The binder, a nanobody, covers a mostly helical surface of the HPr family phosphocarrier protein from a Planctomycetales bacterium, where hydrophobic side chains lie among charged ones. Every structure and outcome here is computed, and none is measured.

Target: MASKSGSRIVTVTNPEGLHLRPANALASLAKDFSSAVQVSHRGETVDGKSIMSLATLGAGQGVRLTIFATGEDAEEALDAIEALFADGFGENHDQTQETNQTQVGNDP

Starting binder: EVQLVESGGGLVQPGGSLRLSCTASGMIFGILLMGWYRQAPGNQRELAATITSNGRLTYADSVKGRFTISRDKNTVYLQMNSLKPEDTAVYYCHLVALLSEWDAGSYWGQGTQVTVSS

Co-folded model of the target and the binder:
């Protein structure tokens, strides 16, 4: 039985960073995969399935993290976690007014 | 409860086409990713194609140019053209979703058999 492993670099894009709410979402998602998940920041590596460990990283907006996954579903876990970070943990959706400024002016 | 309903598999000759579909239902706060992973007998499950909430498409090298993923609301499609025997596998729909402001999860369909054989 061969284990897969891999890593992805993700960026914290939501304004308040990896605080308790996004940490909970990340941990809950990671728990749906059998793979071990680790999150690394500046040489500190924590369990990606632990809300408190994730929140302790103190990763603010703009911080780049490395996500490691090892197990049979490592690729799937990395794809899912990358999508969560790219979305901004649902928090970037609250800034939709910025997308409407392209409609200002001479549009009929 | 989140549910995924898949359809569109079957038996086809080499060079043929199939279109898979998968519809997500239930209490979903936001869809982060939908896609298709496949598993041939004796092999590990592997990515075929995914689409994210911001429209990013990812394809395995082995299917590029032949498969096209698309999404309409809660339904993801995989158009599979120029099918080869090595595409024979069970294809699983994958959903990654926010269930609330606090919770995210990963969900899998039951799998749909695609068999490419003369």
């Amino acid at each position: 039985m061969a284990s897969k492993s891999g890593s992805r670099i993700v960026t914290v894009t939501n304004p308040e960073g990896l605080h308790l709410r996004p940490a909970n979402a990340l941990a809950s998602l990671a728990k749906d995969f059998s793979s071990a998940v680790q999150v690394s920041h500046r040489g500190e590596t924590v369990d990606g399935k632990s809300i408190m460990s994730l929140a302790t990283l103190g990763a603010g907006q703009g911080v780049r993290l490395t996500i490691f996954a090892t197990g049979e579903d490592a690729e799937e876990a990395l794809d899912a976690i990358e999508a969560l970070f790219a979305d901004g943990f649902g928090e970037n959706h609250d800034q939709t007014q910025e997308t409407n400024q392209t409609q200002v002016g001479n549009d009929p | 409860e989140v549910q995924l309903v898949e359809s569109g598999g079957g038996l086809v000759q080499p060079g043929g086409s199939l279109r898979l579909s998968c519809t997500a239902s239930g209490m979903i706060f936001g869809i982060l990713l939908m896609g298709w992973y496949r598993q041939a007998p004796g092999n590990q499950r592997e990515l075929a194609a995914t689409i994210t909430s911001n429209g990013r498409l990812t394809y395995a090298d082995s299917v590029k140019g032949r498969f096209t993923i698309s999404r309409d609301k809660n339904t993801v499609y995989l158009q599979m053209n120029s099918l080869k025997p090595e595409d024979t596998a069970v294809y699983y729909c994958h959903l990654v979703a926010l269930l609330s402001e606090w919770d995210a999860g990963s969900y899998w369909g039951q799998g749909t058999q695609v068999t490419v054989s003369s």

Numbering is sequential along each chain, with no antibody scheme. Each variant is built on and compared with the working design, the best so far. Mutated positions always belong to the binder.

How would you characterise R56->H with A104->M? Predicted binding is greatly impaired. Originally, R56 in CDR2 forms a salt bridge with target E82, while A104 in CDR3 packs against target L29 and hydrogen-bonds through its backbone to target S28. The variant has no reliable pose; lost charge or added bulk could be responsible.

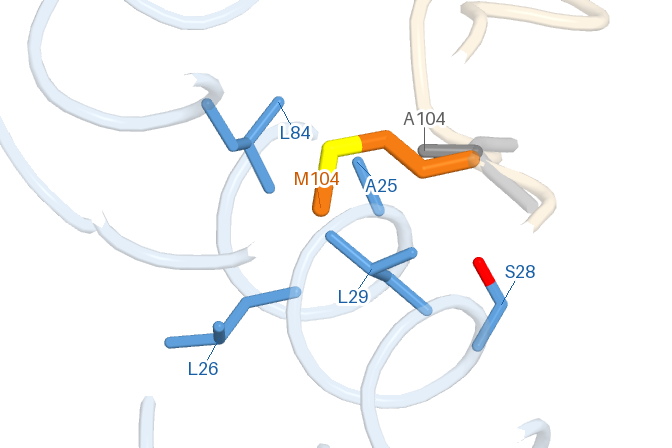
A104->M near target S28 and L29, with the old side chain gray, the new one orange and target residues blue. Throughout, dashed lines are the polar contacts of just the one model drawn; the description keeps to bonds found in a majority of the models.

What would you expect L33->S with S53->L to do? Probably weaken binding greatly. The pose shifts, and position 33 in CDR1 trades a glancing contact with target D79 for one with A83. Position 53 in CDR2, previously without a steady partner, brushes target D87, an acid that leucine cannot hydrogen-bond with through its side chain.

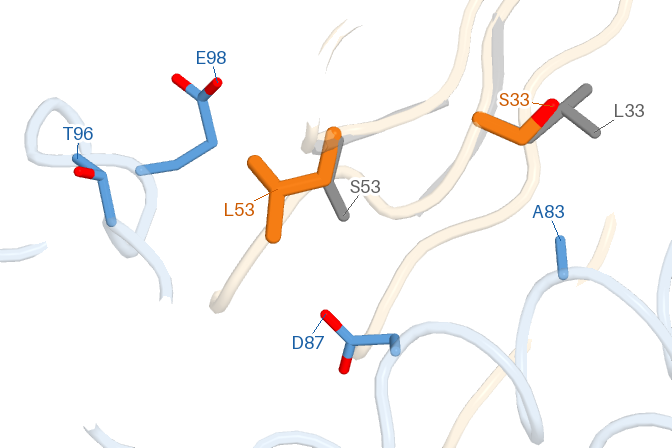
L33->S and S53->L near target A83 and D87.

Does L98->Y with G105->S, both in CDR3, improve recognition? No, predicted recognition worsens sharply. In a different pose, residue 98 leaves target L84 for R21 and A25 and hydrogen-bonds to the target's F89 backbone. Residue 105 grazes target S28 instead of D32. New contacts need not make a better interface.

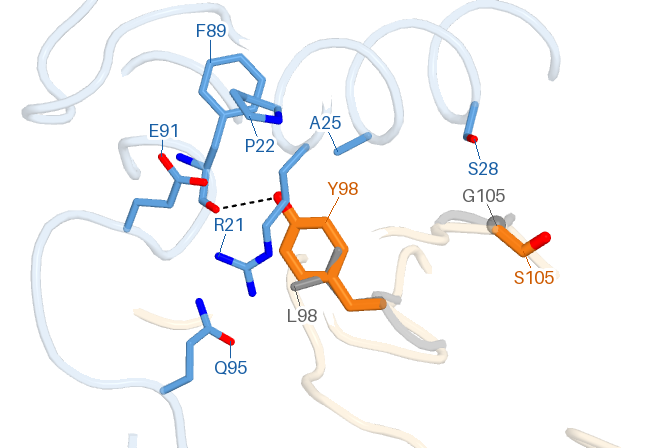
L98->Y and G105->S near target R21, A25, S28 and F89.

How does R56->Y with W102->F fare? Modelled binding is severely impaired, and no dependable pose emerges. W102 in CDR3 normally lies against target L20, R21 and N24, with a backbone hydrogen bond to A25. Phenylalanine offers less surface, and tyrosine cannot form a salt bridge with target E82, so either may matter.

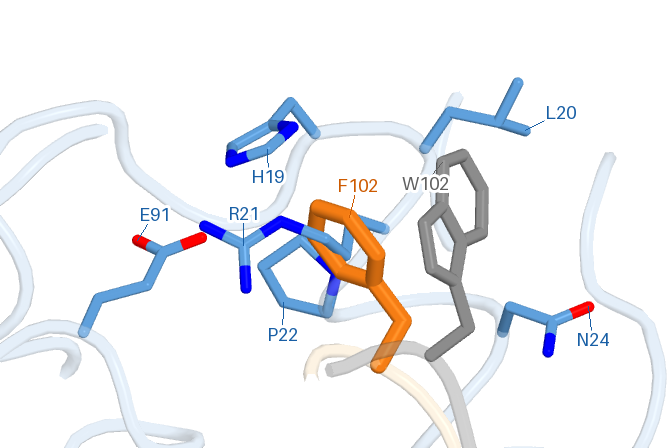
W102->F near target L20, R21 and N24.

What might A104->S with G105->F do? Probably weaken binding a great deal. The binder can no longer be placed with confidence. A hydroxyl beside hydrophobic target L29 may be unwelcome, as may a ring replacing the glycine that skims target D32.

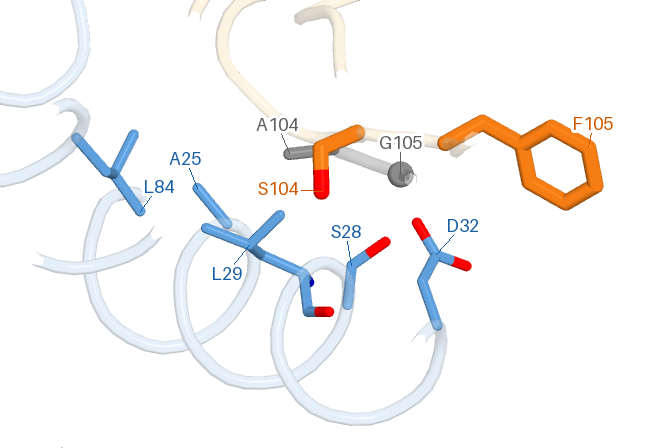
A104->S and G105->F near target S28, L29 and D32.

Is recognition improved by L33->I with D103->E? No, it is predicted to worsen. As the pose shifts, I33 packs against target D79 and A80, and residue 103 in CDR3 adds a faint contact with target A25 to that with S28. These gains do not explain the decline.

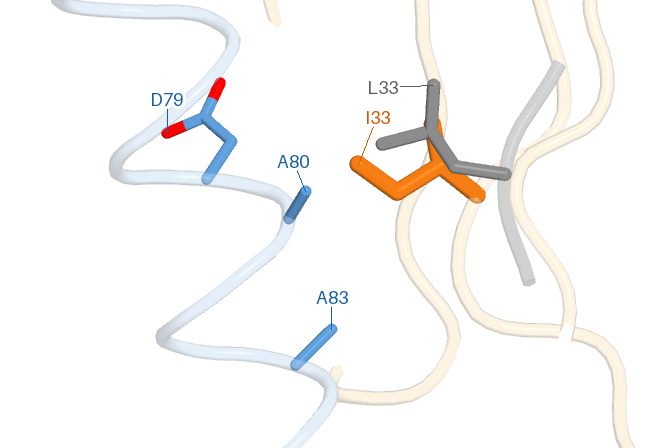
L33->I near target D79, A80 and A83.

What is the outcome of H94->D with L98->Y? Predicted binding is essentially unchanged. In a shifted pose, Y98 keeps target L84, adds D87 and F89, and hydrogen-bonds to target D87 and the G90 backbone. Binder D103 also packs against target S28. However, D94 in CDR3 puts a negative charge beside target E76, which histidine only brushed, so repulsion may offset these gains.

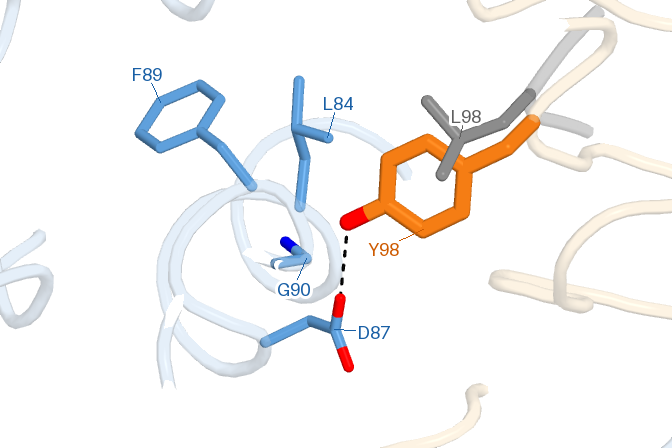
L98->Y near target L84, D87, F89 and G90.

What would you expect from L32->V with S53->G? Probably stronger binding, and this variant becomes the working design. Residue 32 in CDR1 keeps target A83 and L84 and adds D87, while residue 53 still lacks a steady partner. The pose shifts, bringing binder A104 onto target L84 and breaking the R56 salt bridge. Compact valine may seat better against the helix, though its effect is not isolated.

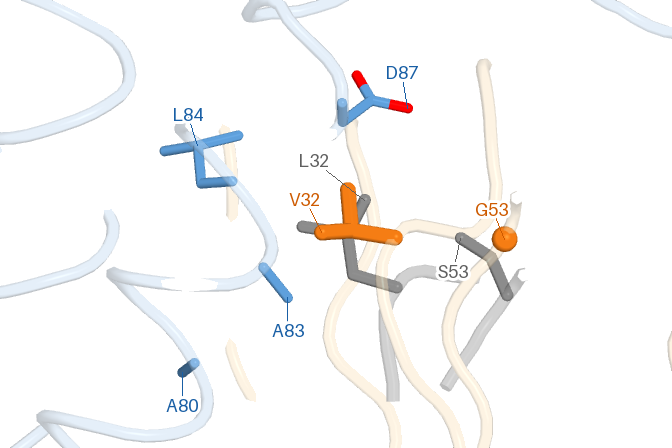
L32->V and S53->G near target A83, L84 and D87.

Does I31->D with L33->P, both in CDR1, aid recognition? No, predicted recognition is much worse, with no trustworthy pose. In the working design, I31 grazes target D87 and L33 rests on target A83. Aspartate could repel the former, and proline could distort the loop.

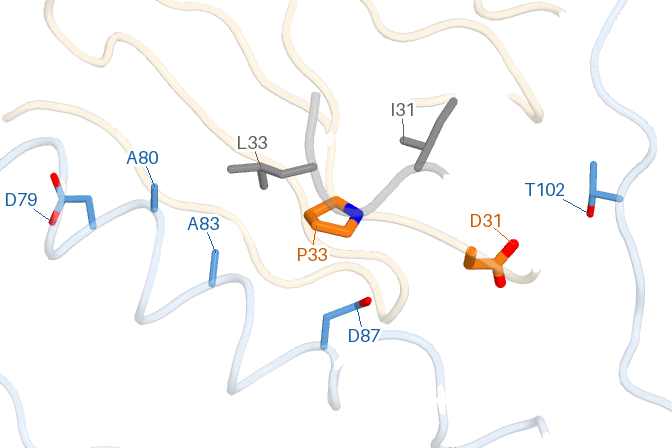
I31->D and L33->P near target A83 and D87.

How would you describe L33->P with V96->I? Computed binding is badly impaired, and the pose is again uncertain. V96 in CDR3 normally fits against target L29 and A80, where a larger side chain might crowd. Proline features in both this variant and the previous one, making it a suspect.

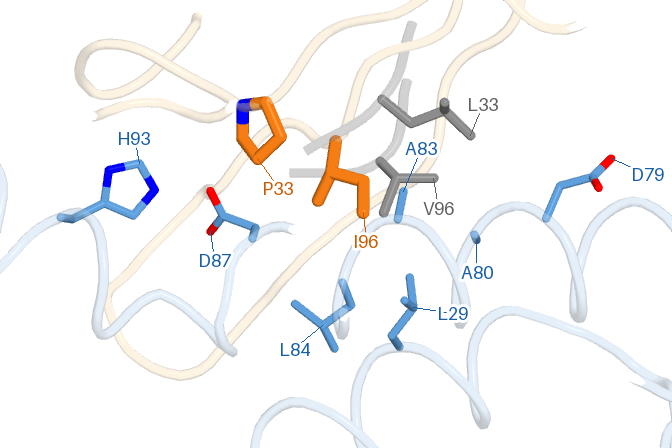
V96->I and L33->P near target L29, A80 and A83.

What should L98->A with G105->H do to binding? Probably very little. Alanine gives up light contacts with target L84, D87, F89 and G90. H105, where glycine only skimmed the surface, packs against target S28 and D32 and hydrogen-bonds to the latter. Framework Y37 and Q44 gain packing, while binder A104 loses target A25. These changes may cancel.

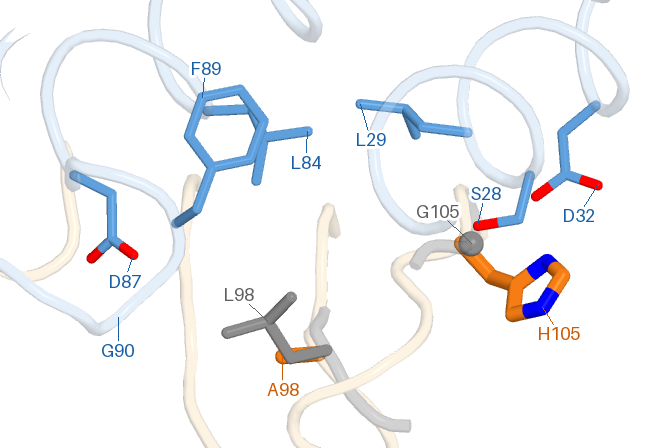
G105->H and L98->A near target S28, D32 and L84.

Does L98->N with G105->P improve recognition? No, predicted recognition falls steeply, and the pose is unresolved. Since alanine and histidine are tolerated together here, losing leucine and glycine seems an insufficient explanation. Proline may constrain CDR3, or asparagine may suit target L84 and F89 poorly.

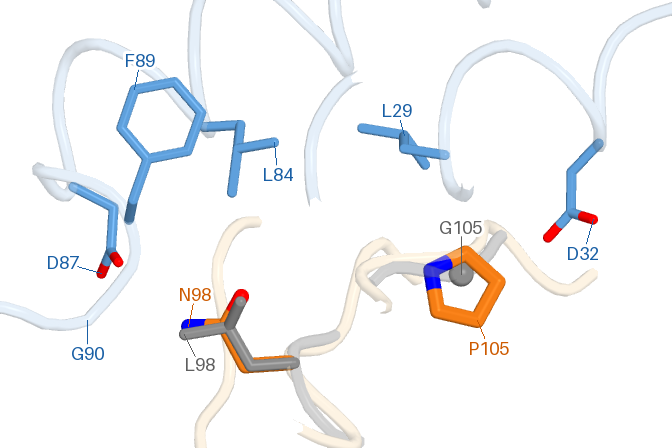
L98->N and G105->P near target D32, L84 and F89.

How would you characterise L33->N with D103->F? Modelled binding is about the same. Asparagine retains leucine's packing on target A83. Phenylalanine loses aspartate's hydrogen bond to target N24 and only brushes N24, A25 and S28, suggesting that this bond is dispensable.

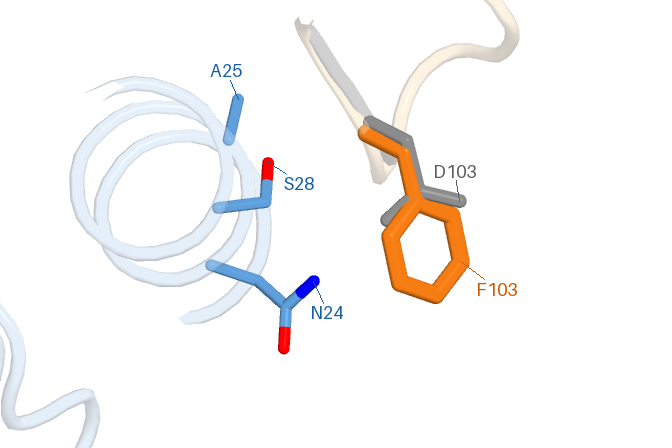
D103->F near target N24, A25 and S28.

What would you expect G30->L with L33->Y to do? Probably weaken binding. Residue 30 in CDR1 swaps a faint contact with target H93 for others with D87 and G90, and Y33 spreads from target A83 onto A80. The pose shifts, moving binder A104 from target L84 to L29. Added bulk may unseat the binder.

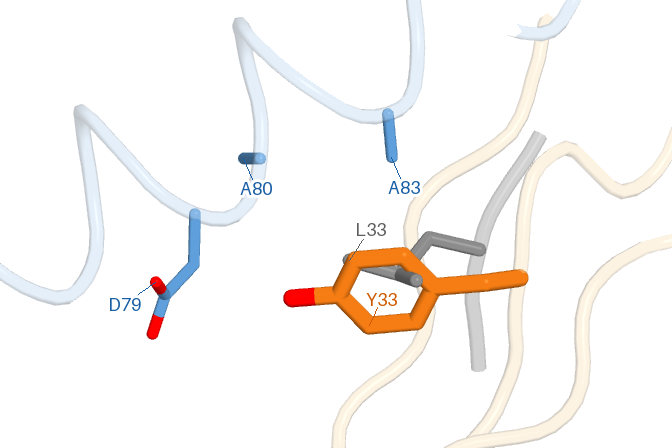
L33->Y near target D79, A80 and A83.

Does L33->Y with E101->W help recognition? No, the prediction is worse. Tyrosine extends from target A83 to D79 and A80. Residue 101 in CDR3 still packs against target R21, but exchanges its salt bridge for a backbone hydrogen bond. The lost charge pair may matter, although tyrosine is common to both of these declines.

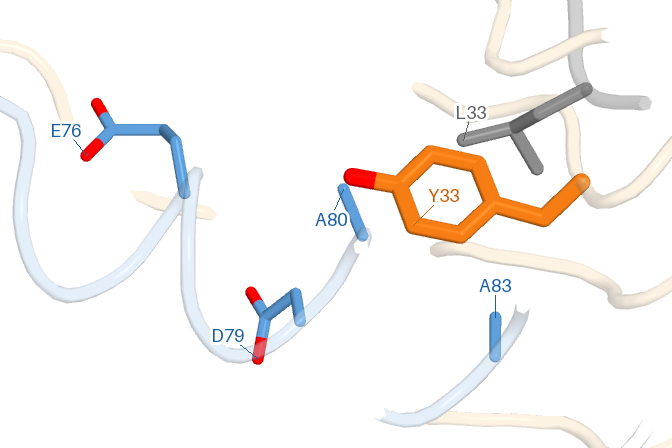
L33->Y near target E76, D79, A80 and A83.

How does G53->S with D103->R fare? Predicted binding improves, making this the working design. In a shifted pose, the restored serine hydrogen-bonds to target D87, binder R56 regains target E82, and binder L98 packs against target L84. Arginine loses the hydrogen bond to target N24 and only grazes N24, A25 and S28. Its charge may suit this acid-rich surface, but neither mutation can be credited alone.

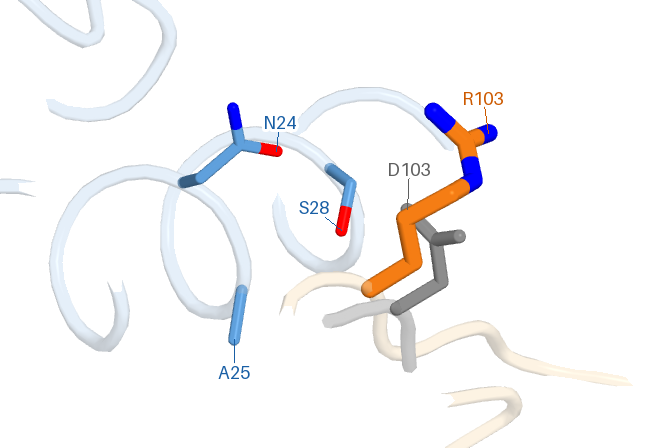
D103->R near target N24, A25 and S28.

What might V32->L with R103->L do? Probably weaken binding greatly. Residue 32 keeps target A83, L84 and D87, and residue 103 remains peripheral, but the pose shifts. Binder L33 slides from target A83 to D79 and A80, and binder F29 gains target G90. Framework Y37 loses its hydrogen bond to target D79, and framework R45 its packing on E76. The longer residue 32 may displace the binder.

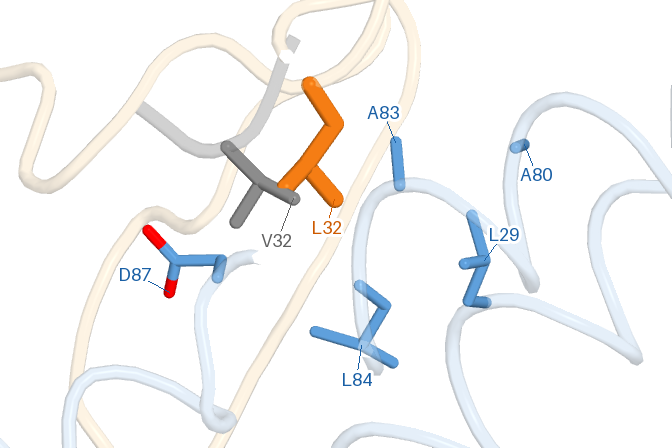
V32->L near target A83, L84 and D87.

Does R56->H with R103->V improve recognition? No, predicted recognition is largely unaffected. Histidine loses the salt bridge to target E82, valine keeps arginine's light contacts, and a shift gives binder W102 a backbone hydrogen bond to target N24. Neither arginine appears essential, which casts suspicion on A104->M, W102->F and V32->L in the earlier pairs.

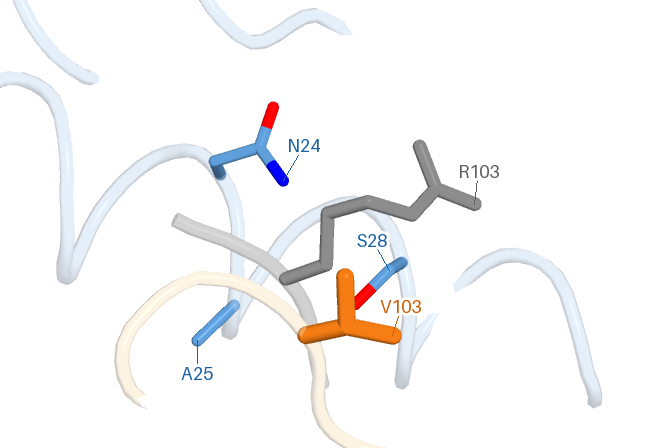
R103->V near target N24, A25 and S28.

The best design overall comes from G53->S with D103->R. It differs from the start only by L32->V and D103->R, yet is predicted to bind far better, with a confidently modelled interface.

Final binder: EVQLVESGGGLVQPGGSLRLSCTASGMIFGIVLMGWYRQAPGNQRELAATITSNGRLTYADSVKGRFTISRDKNTVYLQMNSLKPEDTAVYYCHLVALLSEWRAGSYWGQGTQVTVSS

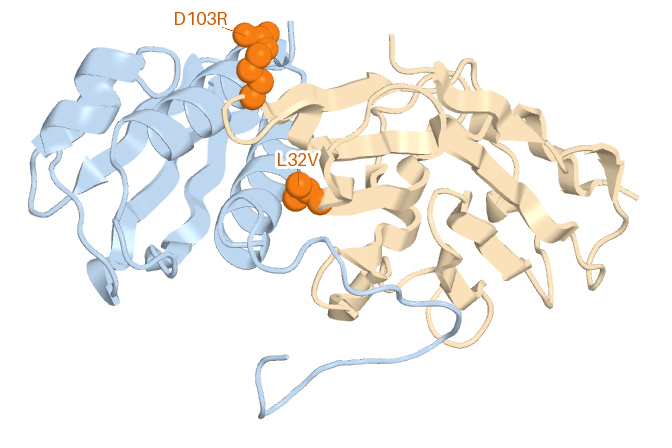
The final complex, with the target pale blue, the binder pale orange and side chains that differ from the start as orange spheres.

The predictions favor compact hydrophobic side chains on the target's helices: binder V32 against A83 and L84, V96 against L29 and A80, and A104 against A25 and L84. They also favor a large aromatic, binder W102, across target L20, R21 and N24, with CDR3 backbone hydrogen bonds to target A25, S28, L29 and D32. Polar partners complete the interface, with binder E101 meeting target R21, S53 meeting D87, Y37 meeting D79 and R45 meeting E76.

Binder positions 56, 98 and 103 accept some substitutions. The predictions discourage proline at 33 or 105, tyrosine at 33, replacing W102, enlarging 32 or 104, and placing acids beside the target's acids. Because every mutation is tested in a pair, these individual preferences remain inferences.